Researcher: What is the starting design, and how does it sit? The target is surface antigen (D15) from Rhodopirellula sallentina, possibly just one domain of it.

Target sequence: MRYERADIIRDDWMLTSRFNGQVSSERLLFSETLGLGGFDTIRGTDSRAYNADHGWIANFEFGPKTYRCGTLQEPQTLRAYGFVDMGNGYVDQPQPGEDAYTFALSTGVGLRYQMSDRLIARFDYGFGIEDIDAAERSDRAHLGLTWIPGRRL

Starting minibinder: HPHELERELIEVTIDVKIGKDDNAAEKILEGKRRSDEIEEEAERRGIKNVRIRVRFELDIDIPGR

A model of the two together, with the target as the first chain:
Amino acid sequence: MRYERADIIRDDWMLTSRFNGQVSSERLLFSETLGLGGFDTIRGTDSRAYNADHGWIANFEFGPKTYRCGTLQEPQTLRAYGFVDMGNGYVDQPQPGEDAYTFALSTGVGLRYQMSDRLIARFDYGFGIEDIDAAERSDRAHLGLTWIPGRRL
Amino acid sequence: HPHELERELIEVTIDVKIGKDDNAAEKILEGKRRSDEIEEEAERRGIKNVRIRVRFELDIDIPGR
Repeated sequence: MRYERADIIRDDWMLTSRFNGQVSSERLLFSETLGLGGFDTIRGTDSRAYNADHGWIANFEFGPKTYRCGTLQEPQTLRAYGFVDMGNGYVDQPQPGEDAYTFALSTGVGLRYQMSDRLIARFDYGFGIEDIDAAERSDRAHLGLTWIPGRRL
Repeated sequence: HPHELERELIEVTIDVKIGKDDNAAEKILEGKRRSDEIEEEAERRGIKNVRIRVRFELDIDIPGR
């Protein structure tokens, strides 16, 4: 299950909310675990630090509405935001020493810079409040570059 | 939140993680190869409006906390 929305608040602010849920039936589904941790799920935690059979992830971003910049020939946009990421995960039949479930909560700040129609840079700096591995706390900077290749020009 | 173009546009995201010990050039070529494979499959299935997004990801652990 997947749900996203964006709301404009007081004409100047944007709240983005994203929810991803996975519920496994009693049927054996081959191998689509919900990965908790990393750039798209719980920022500030290690990528896919916990792989769950069932669970959900919620992501909230809040900041000024999109700032438009650049030139008329090369329009650009910039978004700055704070975020909160959270999620639960559950594993059927955990191995010895493996957690049967986990809860993760993180917060941080981020930037998205659209340099062109085909090139988007993203930077998030996250801090885990309830880290997936509670014995080790860390901050993580996540850096991403999205390229959209031309097709059918 | 609804998307007005879902009937005509299919978006595919390819995630390529670049670890601290990885060769970045090899990872970029991996992203291109996987993009080409998706394009070839879309053409074989007659899907003409596919938007491919190749995302390169780098995570940096900040020690000292």

Modeller: The structures and effects we discuss are all computed predictions, with nothing measured. The binder's second strand pairs with a target strand: binder V54, F56, L58, I60 and I62 form backbone hydrogen bonds with target W147, L145, L143, A141 and D139, respectively. Binder R55 makes a salt bridge to target D40, binder E57 lies against target F39, and E39, in the binder's second helix, pairs with target R151.

Researcher: What does A42E+K48G+I52Y+V54S do?

Modeller: It gives a large predicted loss, with no reliable placement on the target. Binder V54 rests against target W147 and P149 in the parent sequence, and a small, polar serine would cover those rings poorly. Binder I52 only grazes that patch, while A42 and K48 make no lasting contact. Any of the four swaps could contribute.

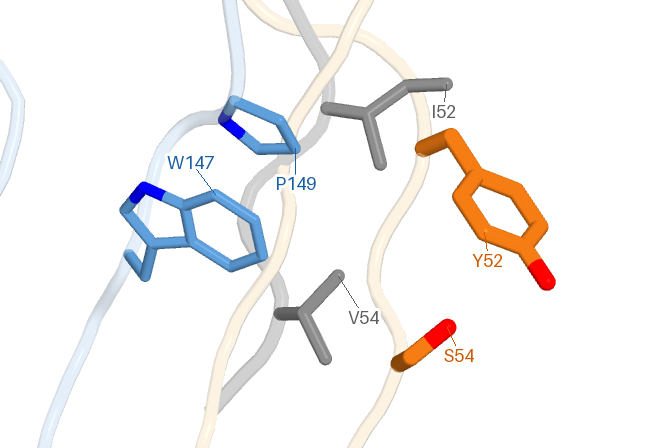
V54S and I52Y near target W147 and P149, with old side chains gray, new ones orange and target residues blue. Only one of the repeated predictions is pictured each time, with dashes for its possible hydrogen bonds; the text counts only contacts that most of the models share.

Researcher: And A42R alone?

Modeller: Computed binding goes down sharply, and the binder has no dependable pose. Contacts don't explain it, since A42, in its second helix, has no steady partner on the target. The binder's own fold may need a small residue there, which could also bear on A42E.

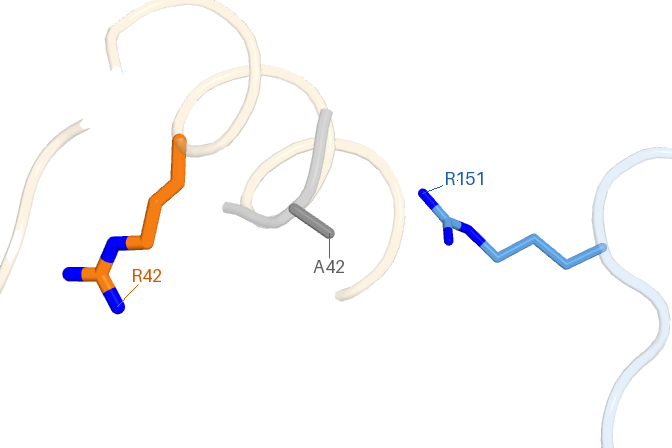
A42R laid onto the parent's pose, with target R151.

Researcher: How about E43R+K48M+R55Q?

Modeller: Predicted binding is about level, so the parent sequence stays. Binder positions 43 and 48 remain off the interface. Glutamine at 55 gives up the salt bridge to target D40, but escapes repulsion from target R122 and leans on T146, so these effects may cancel. Elsewhere, binder I52 gains target P149 and binder E39 loses target R151.

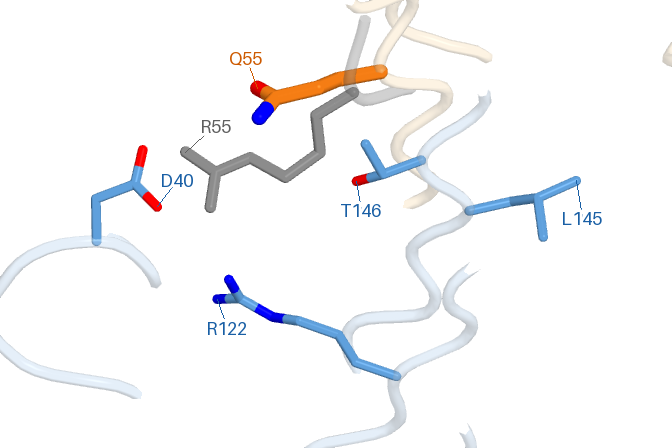
R55Q with target D40, R122, L145 and T146.

Researcher: What happens with A42R+K48W+R51I+E57V?

Modeller: The variant is predicted to bind far worse and cannot be placed with confidence. It changes binder R51, which lies against target I148, and binder E57, beside target F39. But A42R is damaging enough alone, so we learn little about the other swaps.

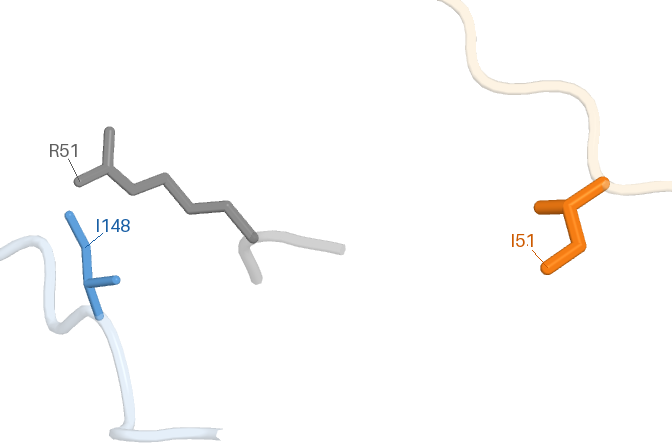
R51I laid onto the parent's pose, with target I148.

Researcher: What about I52V?

Modeller: There is essentially no predicted change, and it isn't kept. Both side chains merely brush target W147, I148 and P149. Binder K32 gains contact with P149 while binder V54 loses its side-chain contact with W147. Valine, also branched and hydrophobic, seems an adequate substitute.

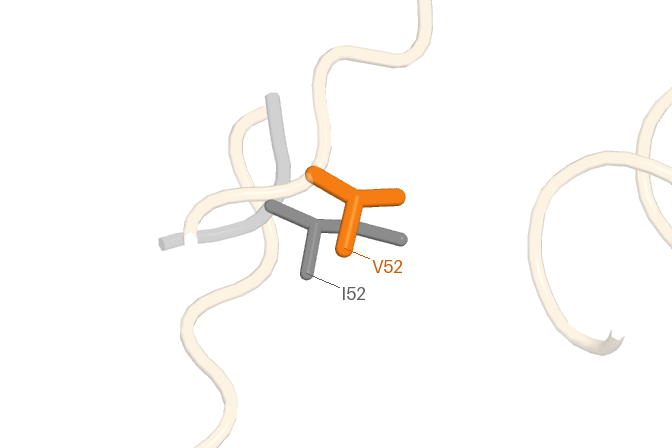
I52V, with no target residue near enough to draw.

Researcher: And E57R?

Modeller: That is a predicted gain, and it becomes the parent sequence. The binder's glutamate puts a negative charge beside target D40. Arginine removes that repulsion and still lies against target F39, which probably explains the gain, even though binder E39 loses its salt bridge to target R151.

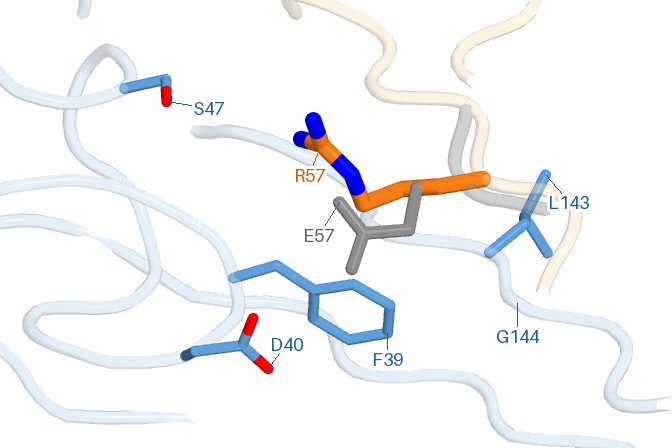
E57R with target F39, D40, S47, L143 and G144.

Researcher: What does F56Y do on that background?

Modeller: The predicted effect is neutral, so phenylalanine stays. Either residue makes the backbone hydrogen bond to target L145, and the added hydroxyl finds no new target partner.

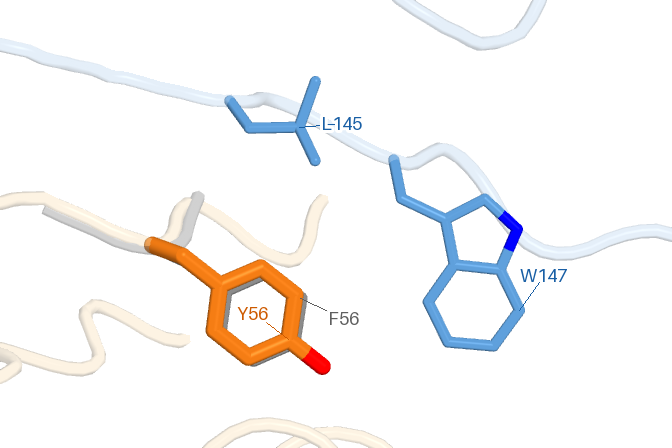
F56Y with target L145 and W147.

Researcher: How does E39M+V50L+D61P fare?

Modeller: Computed binding goes up, and all three swaps carry forward. Binder E39 has no steady contact in the current parent, whereas methionine settles against target P149 and R152, plausibly adding nonpolar contact. Binder L50 just reaches R152, where valine made no contact. At binder position 61, proline stays against target R140 but forfeits the aspartate's salt bridge. The credit can't be divided among them.

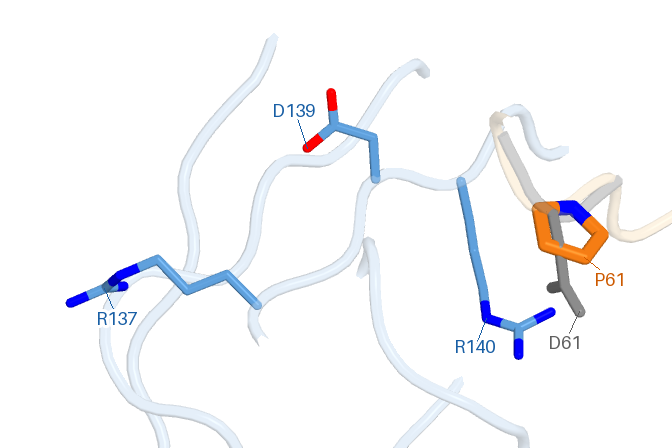
D61P with target R137, D139 and R140.

Researcher: What about K17W+V54I+L58R+G64Q?

Modeller: It is predicted to bind better and becomes the parent sequence. The clearest new contacts are at binder position 64, where glycine had none: glutamine lies along target R137 and S138 and hydrogen bonds to the R137 backbone and to D139. Binder I54 keeps valine's contacts with target W147 and P149, R58 keeps the backbone bond to target L143, and W17 skims target F39. Binder F56 also gains W147, while M39 loses target R152. Glutamine is a plausible contributor, but no swap is isolated.

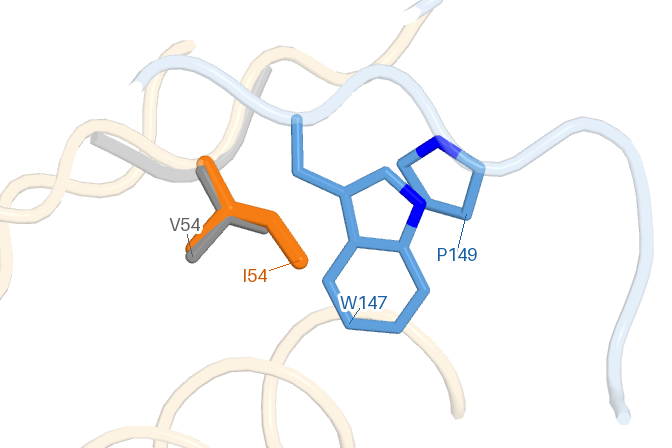
V54I with target W147 and P149.

Researcher: And R53H+R57A+Q64L?

Modeller: The predicted effect is negative, so the parent stands. In it, binder R57 forms a salt bridge with target D40, despite sitting near target R122. Alanine keeps contact with target F39 but loses that bridge. Leucine at binder position 64 touches only target S138 and cannot make glutamine's side-chain hydrogen bonds. Binder H53 still meets target I148, so the lost polar contacts are the likelier cause.

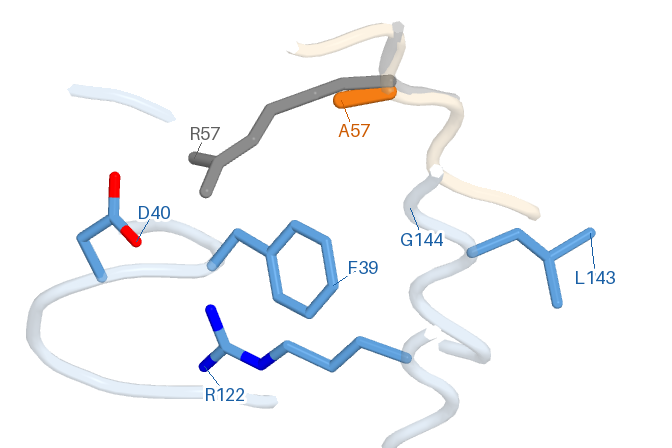
R57A with target F39, D40, R122, L143 and G144.

Researcher: What comes of D36E+E40I+R53L+R55E?

Modeller: A predicted loss, and the swaps are dropped. Two salt bridges disappear: binder E40 to target R152, and binder R55 to target D40. Glutamate at 55 still touches target T146 but brings a negative charge toward an acidic site. Binder position 36 loses its faint contact with target R152 and L153. Binder L53 adds T146 to its contact with I148, apparently without making up the difference.

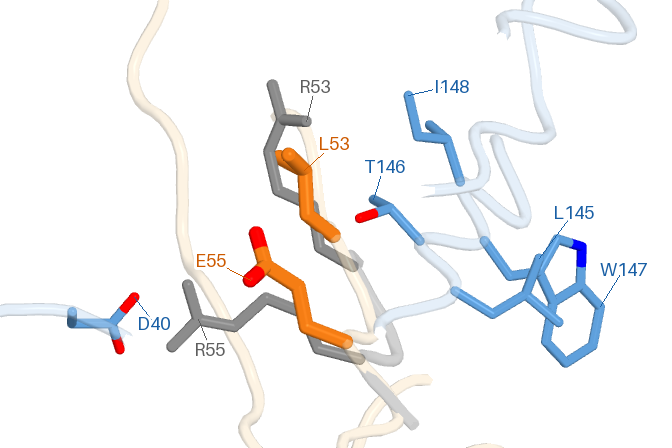
R53L and R55E with target D40, L145, T146, W147 and I148.

Researcher: How about I52Y+D59Y+Q64H?

Modeller: Computed binding goes down steeply, with no trustworthy pose. In the parent, binder D59 hydrogen bonds to target H142 and binder Q64 to target R137 and D139, and larger rings may not reproduce those bonds. I52Y appears in an earlier large loss too, though never alone, so the cause stays open.

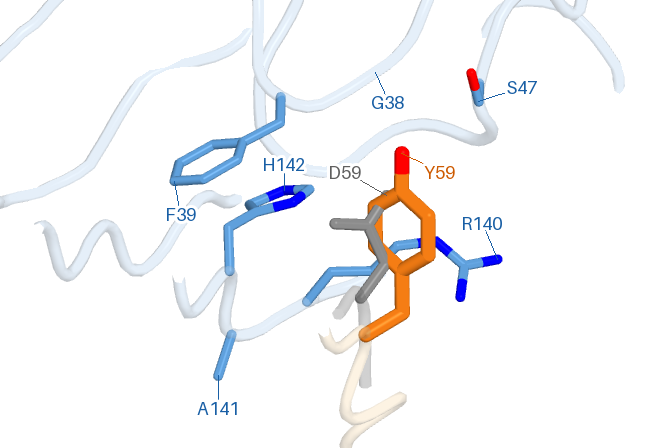
D59Y with target G38, F39, S47, R140, A141 and H142.

Researcher: And K32V+S35M+I62E?

Modeller: It is predicted to bind much worse, and its position is uncertain. Binder I62 normally nestles against target Y125 and D139, so glutamate would replace a hydrophobic contact with a negative charge beside an aspartate. Valine may also be too short to reach target W147 as binder K32 does, while binder S35 only grazes target P149. These are inferences from the parent's pose.

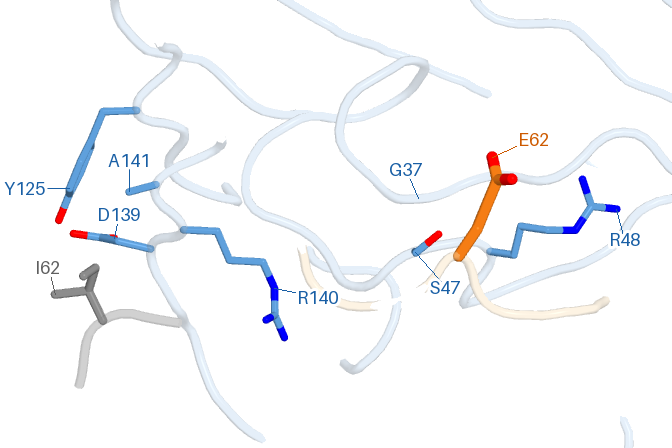
I62E laid onto the parent's pose, with target G37, S47, R48, Y125, D139, R140 and A141.

Researcher: What does M39E+F56M+I62W do?

Modeller: It brings a large predicted loss, and the binder moves to a different pose. Binder position 39 loses target P149, and position 56 loses both W147 and its backbone bond to L145. Binder W62 leaves target Y125 and D139 for target E4, T16, R18, N59 and E61. Tryptophan may be too bulky for the original site, though the other swaps could also upset the pairing.

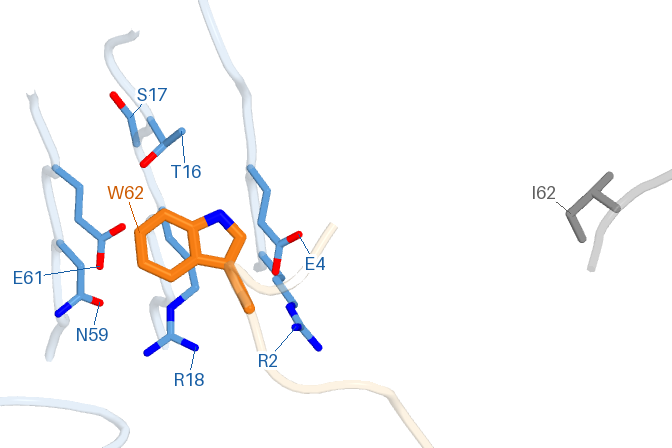
I62W with the old binder laid onto the new pose, beside target R2, E4, T16, S17, R18, N59 and E61.

Researcher: What about I52W+R55K+R58K?

Modeller: The predicted effect is negative, and the parent stays. Binder W52 reaches target P149 and G150, but binder M39 and I54 both lose P149, as though the ring crowds them out. Binder K55 touches target T146 yet misses the salt bridge to D40, so keeping the charge doesn't preserve that contact. Binder K58 retains the backbone bond to target L143.

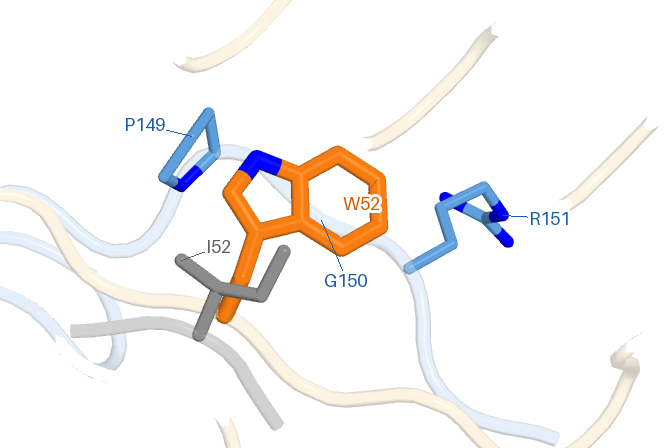
I52W with target P149, G150 and R151.

Researcher: And W17K+R53E+R58L+Q64P?

Modeller: Computed binding goes down, so none is kept. Proline at binder position 64 loses all of glutamine's contacts, and binder R55 loses its bridge to target D40. Those losses may outweigh the added contact of binder E53 with target T146 and binder L58 with target L143. Binder position 17 merely trades a light touch on target F39 for one on S47.

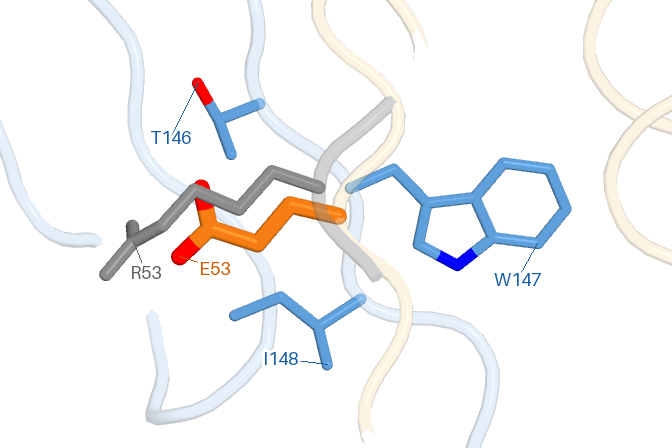
R53E with target T146, W147 and I148.

Researcher: How does M39S+R51I+I52A+I54Q fare?

Modeller: It is predicted to bind far worse, with no convincing pose. All four binder positions lie along target W147, I148 and P149. Serine and alanine shrink the side chains at 39 and 52, and glutamine makes 54 polar, which together probably strip this patch of hydrophobic cover. R51I's share is unclear.

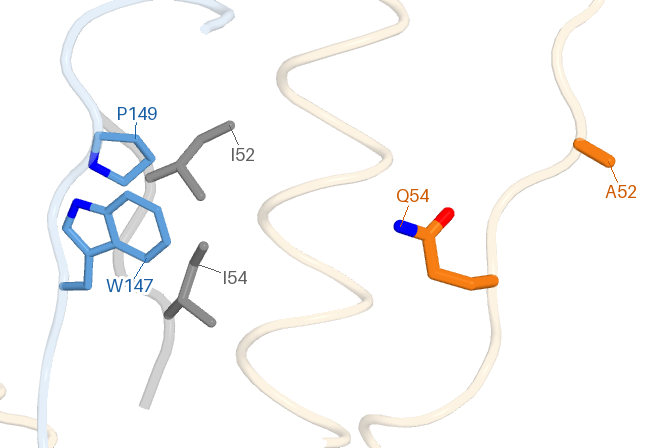
I54Q and I52A laid onto the parent's pose, with target W147 and P149.

Researcher: Which design comes out best overall?

Modeller: The one carrying K17W+E39M+V50L+V54I+E57R+L58R+D61P+G64Q. It is predicted to bind far better than the start, with a confidently modelled interface.

Final sequence: HPHELERELIEVTIDVWIGKDDNAAEKILEGKRRSDEIMEEAERRGIKNLRIRIRFRRDIPIPQR

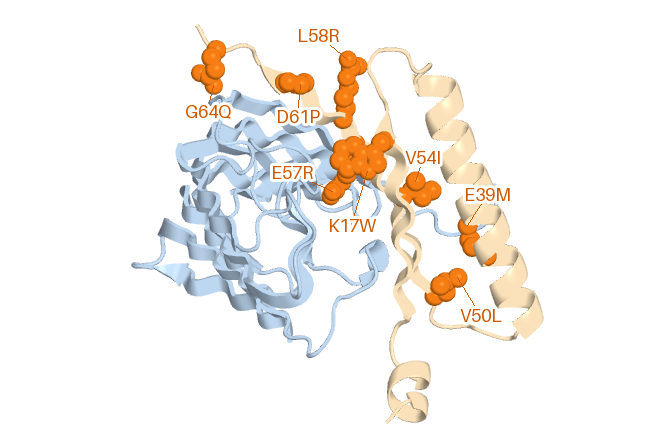
The whole final complex, with the target pale blue, the binder pale orange and side chains that differ from the start as orange spheres.

Researcher: So what does this target want from a binder?

Modeller: The predictions favor a strand paired with target D139 to W147 through binder positions 54, 56, 58, 60 and 62, with hydrophobic contact at both ends. Binder I54, M39 and an aromatic residue at 56 cover target W147 and P149, while binder I62 meets target Y125. Near target D40 they favor arginine at binder position 57, the one gain tied to a single swap. Binder R55 also bridges to D40, although a variant with glutamine there holds level. Polar partners appear useful too: binder Q64 for target R137 and D139, binder D59 for target H142, and binder E40 for target R152.

The predictions argue against arginine at binder position 42, even though the alanine there makes no steady target contact. Less firmly, because those swaps come in groups, they disfavor acidic residues near target D40, polar residues at binder position 54, large rings at 52, a charged or bulky residue at 62, and losing the hydrogen bonds at 64.